A surface that mixes arginines, acidic side chains, nonpolar patches and exposed backbone poses an awkward chemical problem. A binder has to cover the nonpolar parts while giving each polar group it buries a partner to replace the lost water. The site considered here, on an adhesin from the Azotobacter group, is such a surface, and the binder is an 83-residue minibinder.

The target sequence, which may be one domain of the protein: MALMALLFSAGTLADNDIRLRNMQLITMSHKTYLQGTGVNISGHDLENVAIDLDILKAGQVVGSRIAEARAIGADEAWRIWLPIDIAGSDGFRVRNIRSTRATSEGTAAH

The starting binder: MEVKLIVDGEELKAKKEKTENDDDGAISFYAKSEKKNQEYILFVDKKGKVEVWKRKGDKLTPQKVKHELKDNILTITISEENQ

Predicted complex (target, then binder):
Amino acid sequence: MALMALLFSAGTLADNDIRLRNMQLITMSHKTYLQGTGVNISGHDLENVAIDLDILKAGQVVGSRIAEARAIGADEAWRIWLPIDIAGSDGFRVRNIRSTRATSEGTAAH
Amino acid sequence: MEVKLIVDGEELKAKKEKTENDDDGAISFYAKSEKKNQEYILFVDKKGKVEVWKRKGDKLTPQKVKHELKDNILTITISEENQ
């Protein structure tokens, strides 16, 4: 049985448009980046996709960042690569995932 | 397990990315054709399901693939031109 705290590590949290995959902090050339993949699972073209992130150091929020994509087609995914320029950061938490559906039924972030 | 990606007859060695599996257990791999200057992101899950995504900037588009696991080598072939 999974507790609610176990869902803490994933962007599963009620976002029905984007599935996050293999999200992690990577150090390259002495810089830290958030790398991952956001798969569009909504069945609609999405615009103005954003992932709101808390950046952590030793379990404490030390900053926030937003990863953004202008447009992700219904069959597409998004290769996330976001610089994290916060000293000592060693973790992250997805706070929220936002998007606007761009299909004929108008738009709403779900 | 070793992972190879075949694109238009070119064999690419896929390198495991330094990533943790925190979803369906999929392992992420990276491959690049220097000849085509084309990057691919691959996912292989614990059940053997394979996905290949062709990179265009920050977008990834799915590719139709066939795959075969033999002698601990997973060979993945992109099937069609719509890659």
């Amino acid at each position: 049985m999974a507790l609610m705290a176990l869902l803490f590590s994933a962007g599963t949290l009620a976002d029905n448009d984007i599935r996050l995959r293999n999200m992690q902090l990577i150090t390259m050339s002495h810089k830290t980046y958030l790398q991952g993949t956001g798969v569009n699972i909504s069945g609609h073209d999405l615009e103005n996709v954003a992932i709101d992130l808390d950046i952590l150091k030793a379990g404490q929020v030390v900053g926030s960042r937003i990863a953004e994509a202008r447009a992700i087609g219904a069959d597409e995914a998004w290769r996330i690569w976001l610089p994290i320029d916060i000293a000592g950061s060693d973790g992250f938490r997805v706070r929220n995932i936002r998007s606007t559906r761009a299909t004929s039924e108008g738009t709403a972030a779900h | 397990m070793e992972v190879k990606l075949i694109v238009d007859g070119e064999e690419l060695k896929a390198k495991k990315e330094k990533t943790e599996n925190d979803d369906d257990g999929a392992i992420s791999f990276y491959a690049k054709s220097e000849k085509k200057n084309q990057e691919y992101i691959l996912f292989v899950d614990k059940k053997g399901k394979v996905e290949v995504w062709k990179r265009k900037g920050d977008k990834l588009t799915p590719q139709k693939v066939k795959h075969e696991l033999k002698d601990n080598i997973l060979t993945i072939t992109i099937s069609e031109e719509n890659q």

All the complexes described are computed models, so every outcome is a prediction and none is a measurement. Each step makes one or more mutations in the parent sequence, the best binder so far, and is judged against it. Target residues are always identified as the target's, and all others belong to the binder.

Are K18R, L60F and T61Y together predicted to make the binder bind better? Yes, predicted binding goes up. On the binder's sixth strand, T61 only grazes target E76, whereas the longer Y61 lies against it and forms a hydrogen bond. Next door, F60 keeps leucine's backbone hydrogen bond to target A77 and sets a broader face against target A77 and R79. In a loop, R18 retains the backbone hydrogen bond to target Q24. The aromatic rings plausibly help, although this step cannot divide the credit. All three mutations enter the parent sequence.

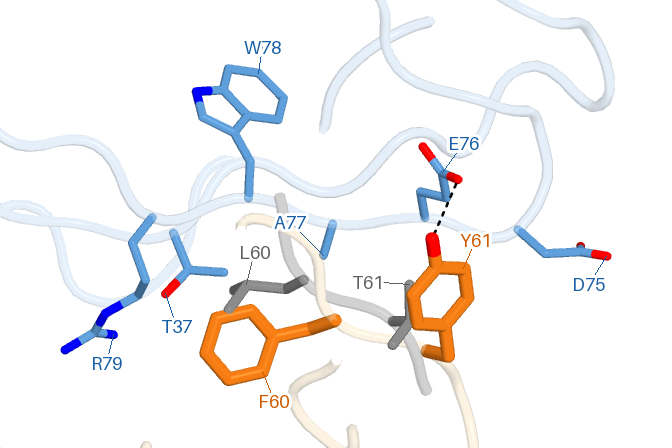
L60F and T61Y beside target E76, A77, W78 and R79, with old side chains in gray, new ones in orange and target residues in blue. Here and below, any dashes link polar atoms that lie close in one sampled model; the description keeps to bonds found in a majority of the models.

Is D23Q a favourable change for binding? No, it is predicted to be unfavourable. Loop residue D23 has no steady partner on the target, while glutamine hydrogen-bonds to the backbone of target L20, and salt bridges appear elsewhere with target R19 and R21. These apparent gains do not explain the loss, and D23 stays.

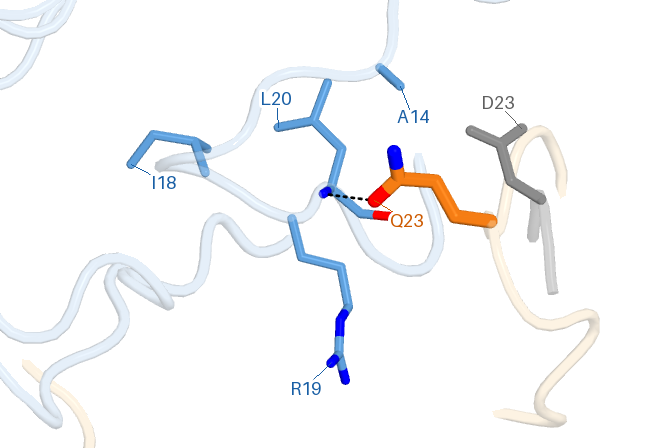
D23Q near target I18, R19 and L20.

True or false: with R18K, T19A and D22N, the binder is no longer expected to bind as well as the parent sequence. True, its predicted binding is far weaker. In this loop, alanine lacks the hydroxyl of T19, and the hydrogen bond to target N22 disappears. D22 rests against target R21 and bonds to the backbone of target N22, but its replacement scarcely meets the target. Position 18 also loses its hydrogen bond to target Q24. The loop's polar attachments seem to matter, though no single mutation can be blamed.

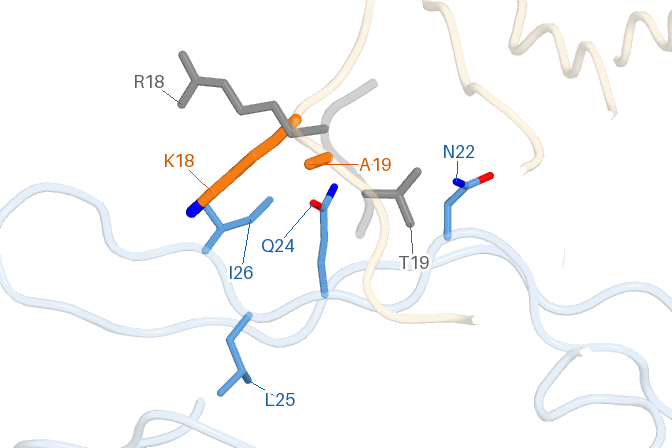
R18K and T19A alongside target N22, Q24 and L25.

Does I41F disrupt association with the target? Yes, modelled association is severely disrupted. I41, on the fourth strand, sits against target R79, and with phenylalanine there the binder has no reliably modelled placement. The larger, rigid ring may be hard to fit into the space that isoleucine occupies.

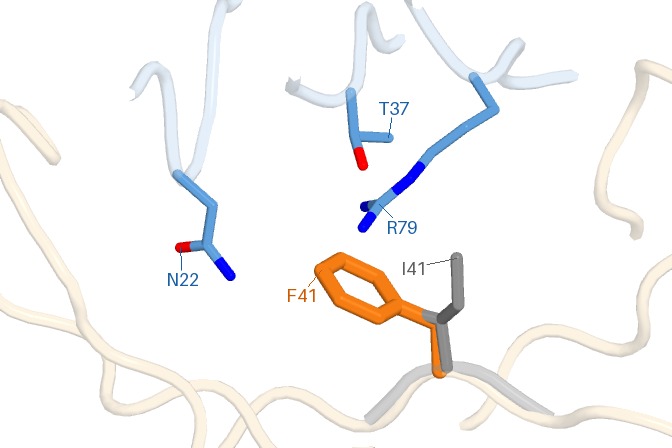
I41F with target N22, T37 and R79.

Does the E51Q variant bind less or more avidly than the parent sequence? Far less avidly, by prediction. E51, on the fifth strand, just brushes target R19, and glutamine makes no lasting contact. So small a difference hardly accounts for the outcome. Because the mutation keeps the shape but removes a negative charge, longer-range attraction to the target's arginines may be involved.

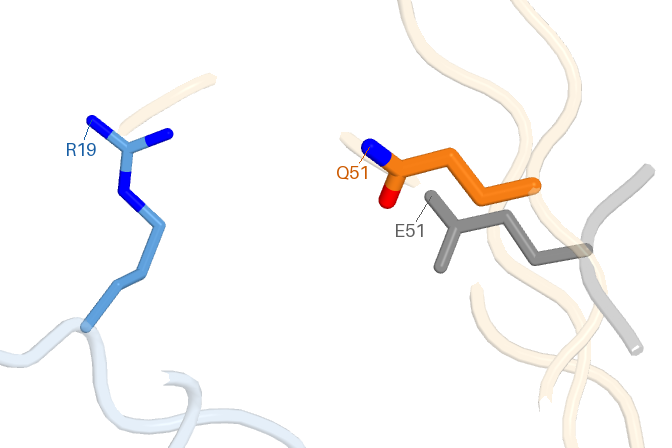
E51Q and target R19.

Do R18E, I41F and W53Y together improve binding? No, predicted binding is far worse. In the parent sequence, R18 has a backbone hydrogen bond to target Q24, I41 touches target R79, and W53 on the fifth strand covers target V39, D75, E76 and A77. The variant's placement is too uncertain for new contacts to be read. I41F is damaging alone and could be enough to cause this, so the effects of the other two remain open.

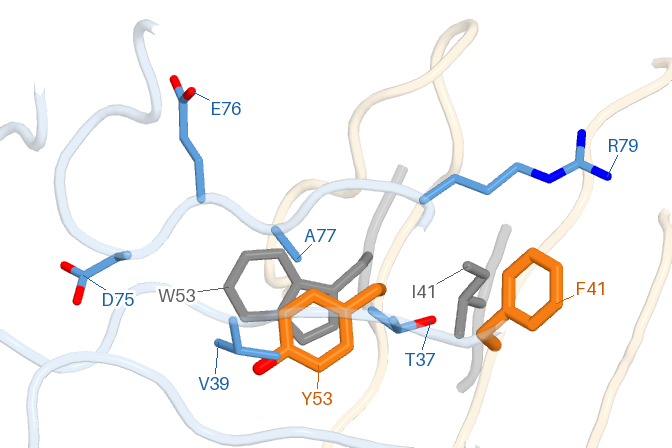
W53Y and I41F among target T37, V39, E76, A77 and R79.

Would F60L, a return to the starting residue, be favourable for binding? No, it is predicted to be strongly unfavourable. Leucine keeps the backbone bond to target A77, still meets target A77 and R79, and even touches target W78. However, Y61 loses its hydrogen bond to target E76, and R55 comes close to the like charge of target R79. This reversal isolates F60 as important in the parent sequence, perhaps because its ring holds the strand in a better position.

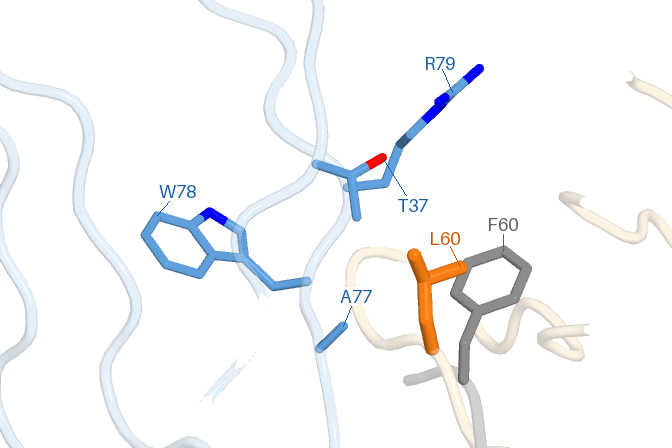
F60L next to target A77, W78 and R79.

True or false: with W53Y alone, predicted binding falls below that of the parent sequence. False, it is predicted to bind about as well. Tyrosine keeps tryptophan's contacts with target V39 and A77 but gives up those with target D75 and E76, and the Y61 hydrogen bond is lost too. An aromatic ring over the two nonpolar side chains appears to be sufficient. With no clear gain, the parent sequence keeps W53.

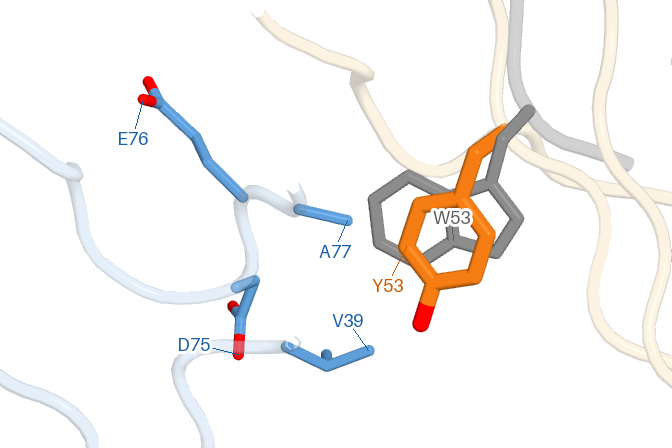
W53Y beside target V39, D75, E76 and A77.

Does E51D interfere with the binder's association with the target? Yes, computed association is weakened. Aspartate keeps the charge on a shorter side chain and loses the faint touch on target R19, so direct contacts again explain little. The penalty is smaller than with glutamine, which suggests that both charge and reach count at position 51.

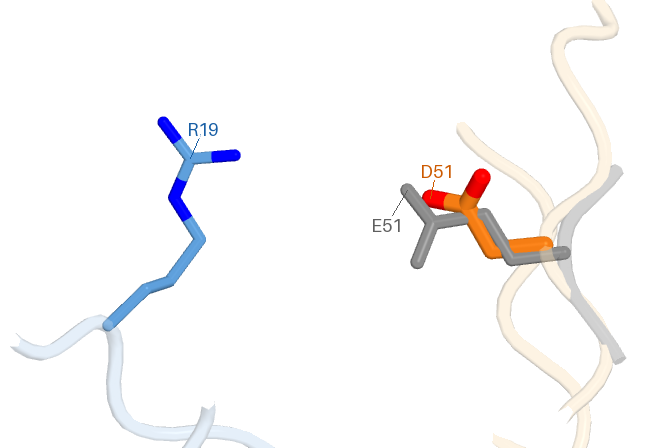
E51D shown with target R19.

Is the F43I variant expected to bind less or more avidly than the parent sequence? Far less avidly, the prediction says. F43, on the fourth strand, lies against target R21 and T37, while the isoleucine variant yields no dependable arrangement of the complex. A flat ring can lie along an arginine side chain in a way that a branched aliphatic group may be unable to copy.

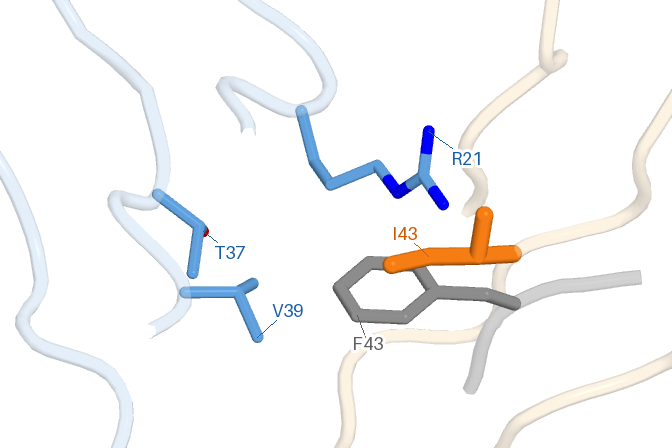
F43I near target R21, T37 and V39.

Does W53Q make the binder bind better? No, modelled binding drops sharply. Glutamine gains a hydrogen bond to the backbone of target D75 but abandons tryptophan's packing, including that on target V39 and A77. The Y61 hydrogen bond also goes, but it does so with the tolerated W53Y as well. The likelier cause is therefore the loss of aromatic cover over the nonpolar patch.

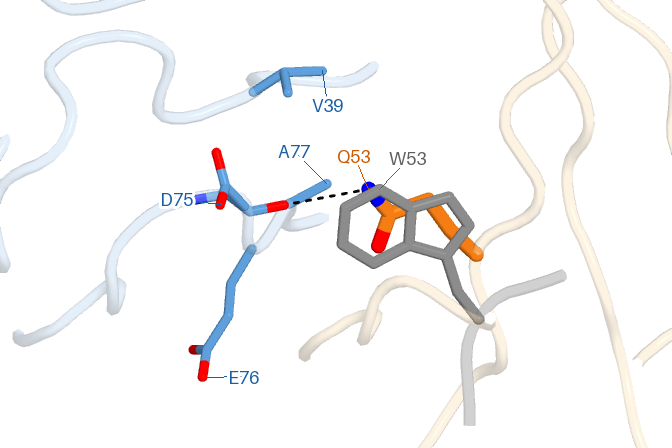
W53Q with target V39, D75, E76 and A77.

Is the combination of E17W, F60V and Y61N favourable for binding? No, it is computed to be highly unfavourable. It removes the loop glutamate that hydrogen-bonds to target N22 and pairs with target R79, along with both rings that lie along target E76, A77 and R79. No trustworthy model of the new contacts emerges. The earlier F60L result makes F60V a reasonable suspect, but any of the three could contribute.

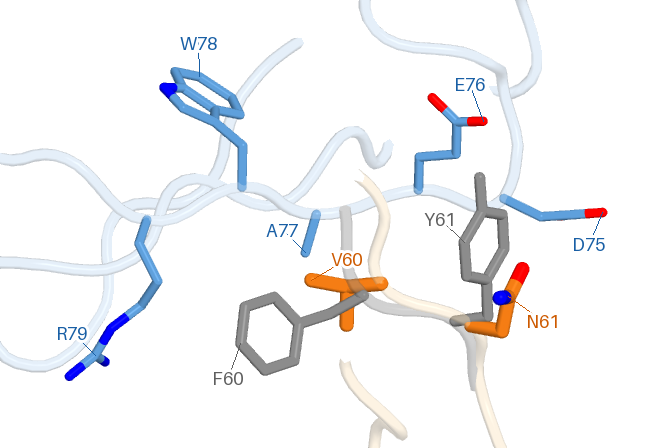
F60V and Y61N near target E76, A77, W78 and R79, with the variant laid onto the parent sequence's pose.

True or false: S28H leaves the binder with weaker predicted binding than the parent sequence. True, it is predicted to bind much less well. The small S28, on the third strand, touches target N22, and histidine reaches target R21 as well. Meanwhile F43 loses contact with target T37, and K59 with target I72. The added bulk may lever other parts of the interface apart, a cost that new salt bridges to target R19 and R21 apparently do not repay.

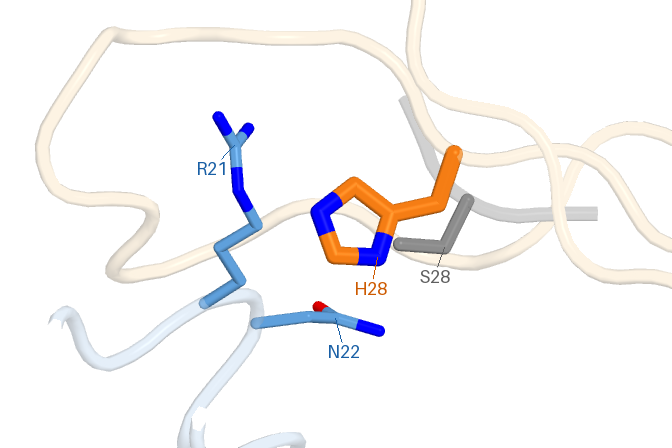
S28H beside target R21 and N22.

Does E17D disrupt association? No, predicted association is essentially unaffected. The shorter aspartate retains the hydrogen bond to target N22 and nestles against that residue, but loses the salt bridge to target R79. That bridge seems dispensable, or else it is offset by a new one between D22 and target R21. The parent sequence keeps E17.

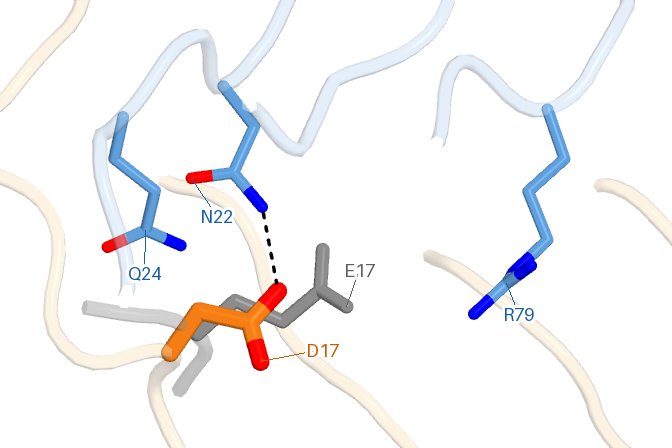
E17D with target N22, Q24 and R79.

Would the F43E variant bind less or more avidly than the parent sequence? Much less avidly, according to the model. In place of the ring's packing against target R21 and T37, glutamate forms salt bridges with target R21 and R79 and hydrogen bonds with target N22 and T37, but the binder now sits differently on the target. Stripping water from a carboxylate is costly, and these polar contacts probably cannot make up for both that cost and the missing ring.

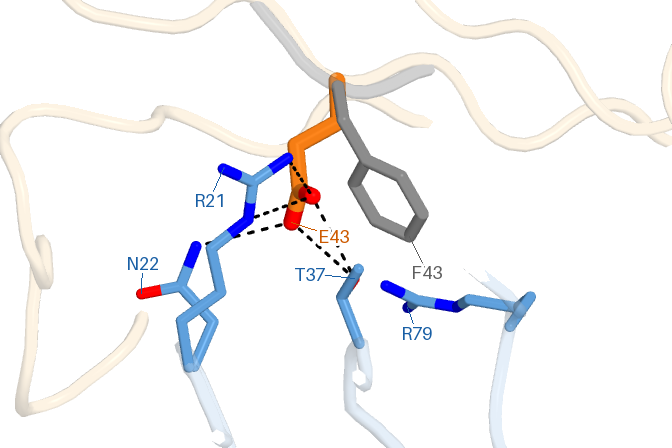
F43E among target R21, N22, T37 and R79, with the old binder laid onto the new pose.

Does N21Y help the binder bind the target? Yes, predicted binding goes up. Loop residue N21 has no steady contact, whereas tyrosine settles against target L20, M23 and F92, and its backbone hydrogen-bonds to that of target M23. Neighbouring E20 also gains hydrogen bonds to the backbone of target M23 and L25. The ring probably anchors the loop on this hydrophobic cluster, helping the two backbones to pair. N21Y is carried forward into the parent sequence.

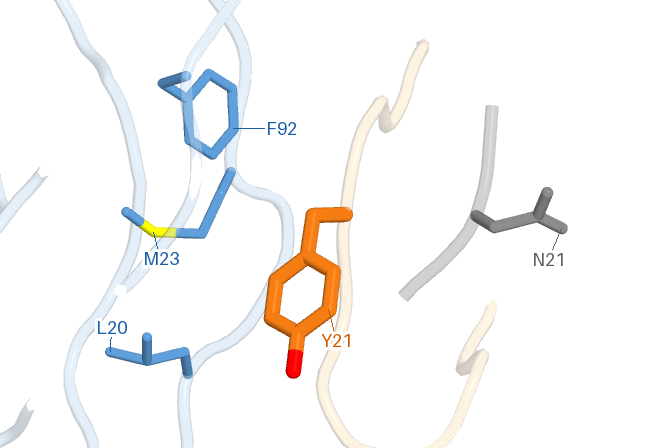
N21Y with target L20, M23 and F92, the old binder being laid onto the new pose.

Does F43L count as a favourable change? No, the prediction is strongly unfavourable. Leucine still touches target R21 but no longer reaches target T37, and contacts from W53 to target E76 and from K59 to target I72 vanish. Taken with the isoleucine and glutamate results, this suggests that position 43 needs the size and flatness of a ring, and that hydrophobicity alone is not enough.

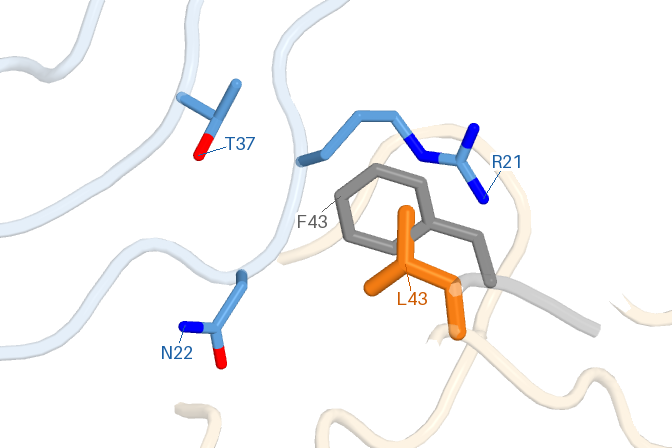
F43L near target R21, N22 and T37.

True or false: with I41F, now alongside Y21, the binder is no longer predicted to bind as well as the parent sequence. True, its modelled binding is weaker. Here I41 rests on target T37, while phenylalanine meets target R79 instead. F60 loses its contact with target W78, and Y61 its hydrogen bond to target E76, as though the ring crowds the sixth strand. The penalty is milder than before, possibly because Y21 helps hold the binder in place.

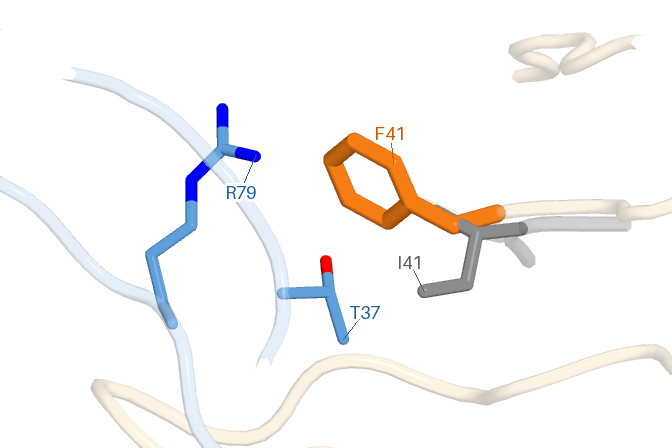
I41F beside target T37 and R79.

Do Y21W, D58Y and Y61N together disrupt association? Yes, association is predicted to suffer. Tryptophan keeps the contacts with target M23 and F92 but misses target L20. In its loop, Y58 simply preserves the backbone hydrogen bond that D58 makes to target R79. N61 hardly reaches target E76, which tyrosine both touches and bonds to. The losses at positions 21 and 61 are plausible causes but cannot be separated, and none of these mutations is kept.

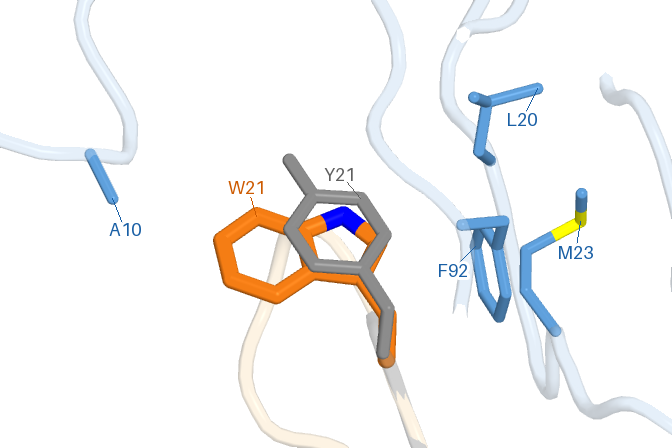
Y21W with target L20, M23 and F92.

The best design overall carries K18R, N21Y, L60F and T61Y. Its interface is modelled with confidence, and it is predicted to bind far better than the starting binder.

Its sequence: MEVKLIVDGEELKAKKERTEYDDDGAISFYAKSEKKNQEYILFVDKKGKVEVWKRKGDKFYPQKVKHELKDNILTITISEENQ

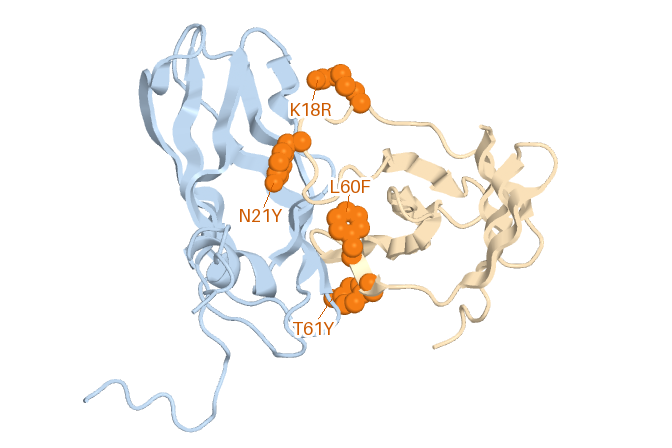
The whole final complex, with the target in pale blue, the binder in pale orange and the side chains that differ from the start as orange spheres.

For this target, the predictions favour aromatic side chains at several separate spots. These are tyrosine at 21 against target L20, M23 and F92, phenylalanine at 43 against target R21 and T37, tryptophan or tyrosine at 53 over target V39 and A77, and phenylalanine at 60 along target A77 and R79. Tyrosine at 61 appears to suit target E76, though its contribution is never isolated.

Around these rings, the predictions favour backbone pairing with target M23 and A77, a loop that keeps its polar links to target N22, and acidic residues near target R19 and R21, including aspartate at 23 and glutamate at 51. Position 17 accepts either acid. They argue against extra bulk at 28 or 41, and against exchanging the rings at 43, 53 or 60 for the aliphatic or polar side chains tried there, even when the exchange adds a hydrogen bond or a salt bridge.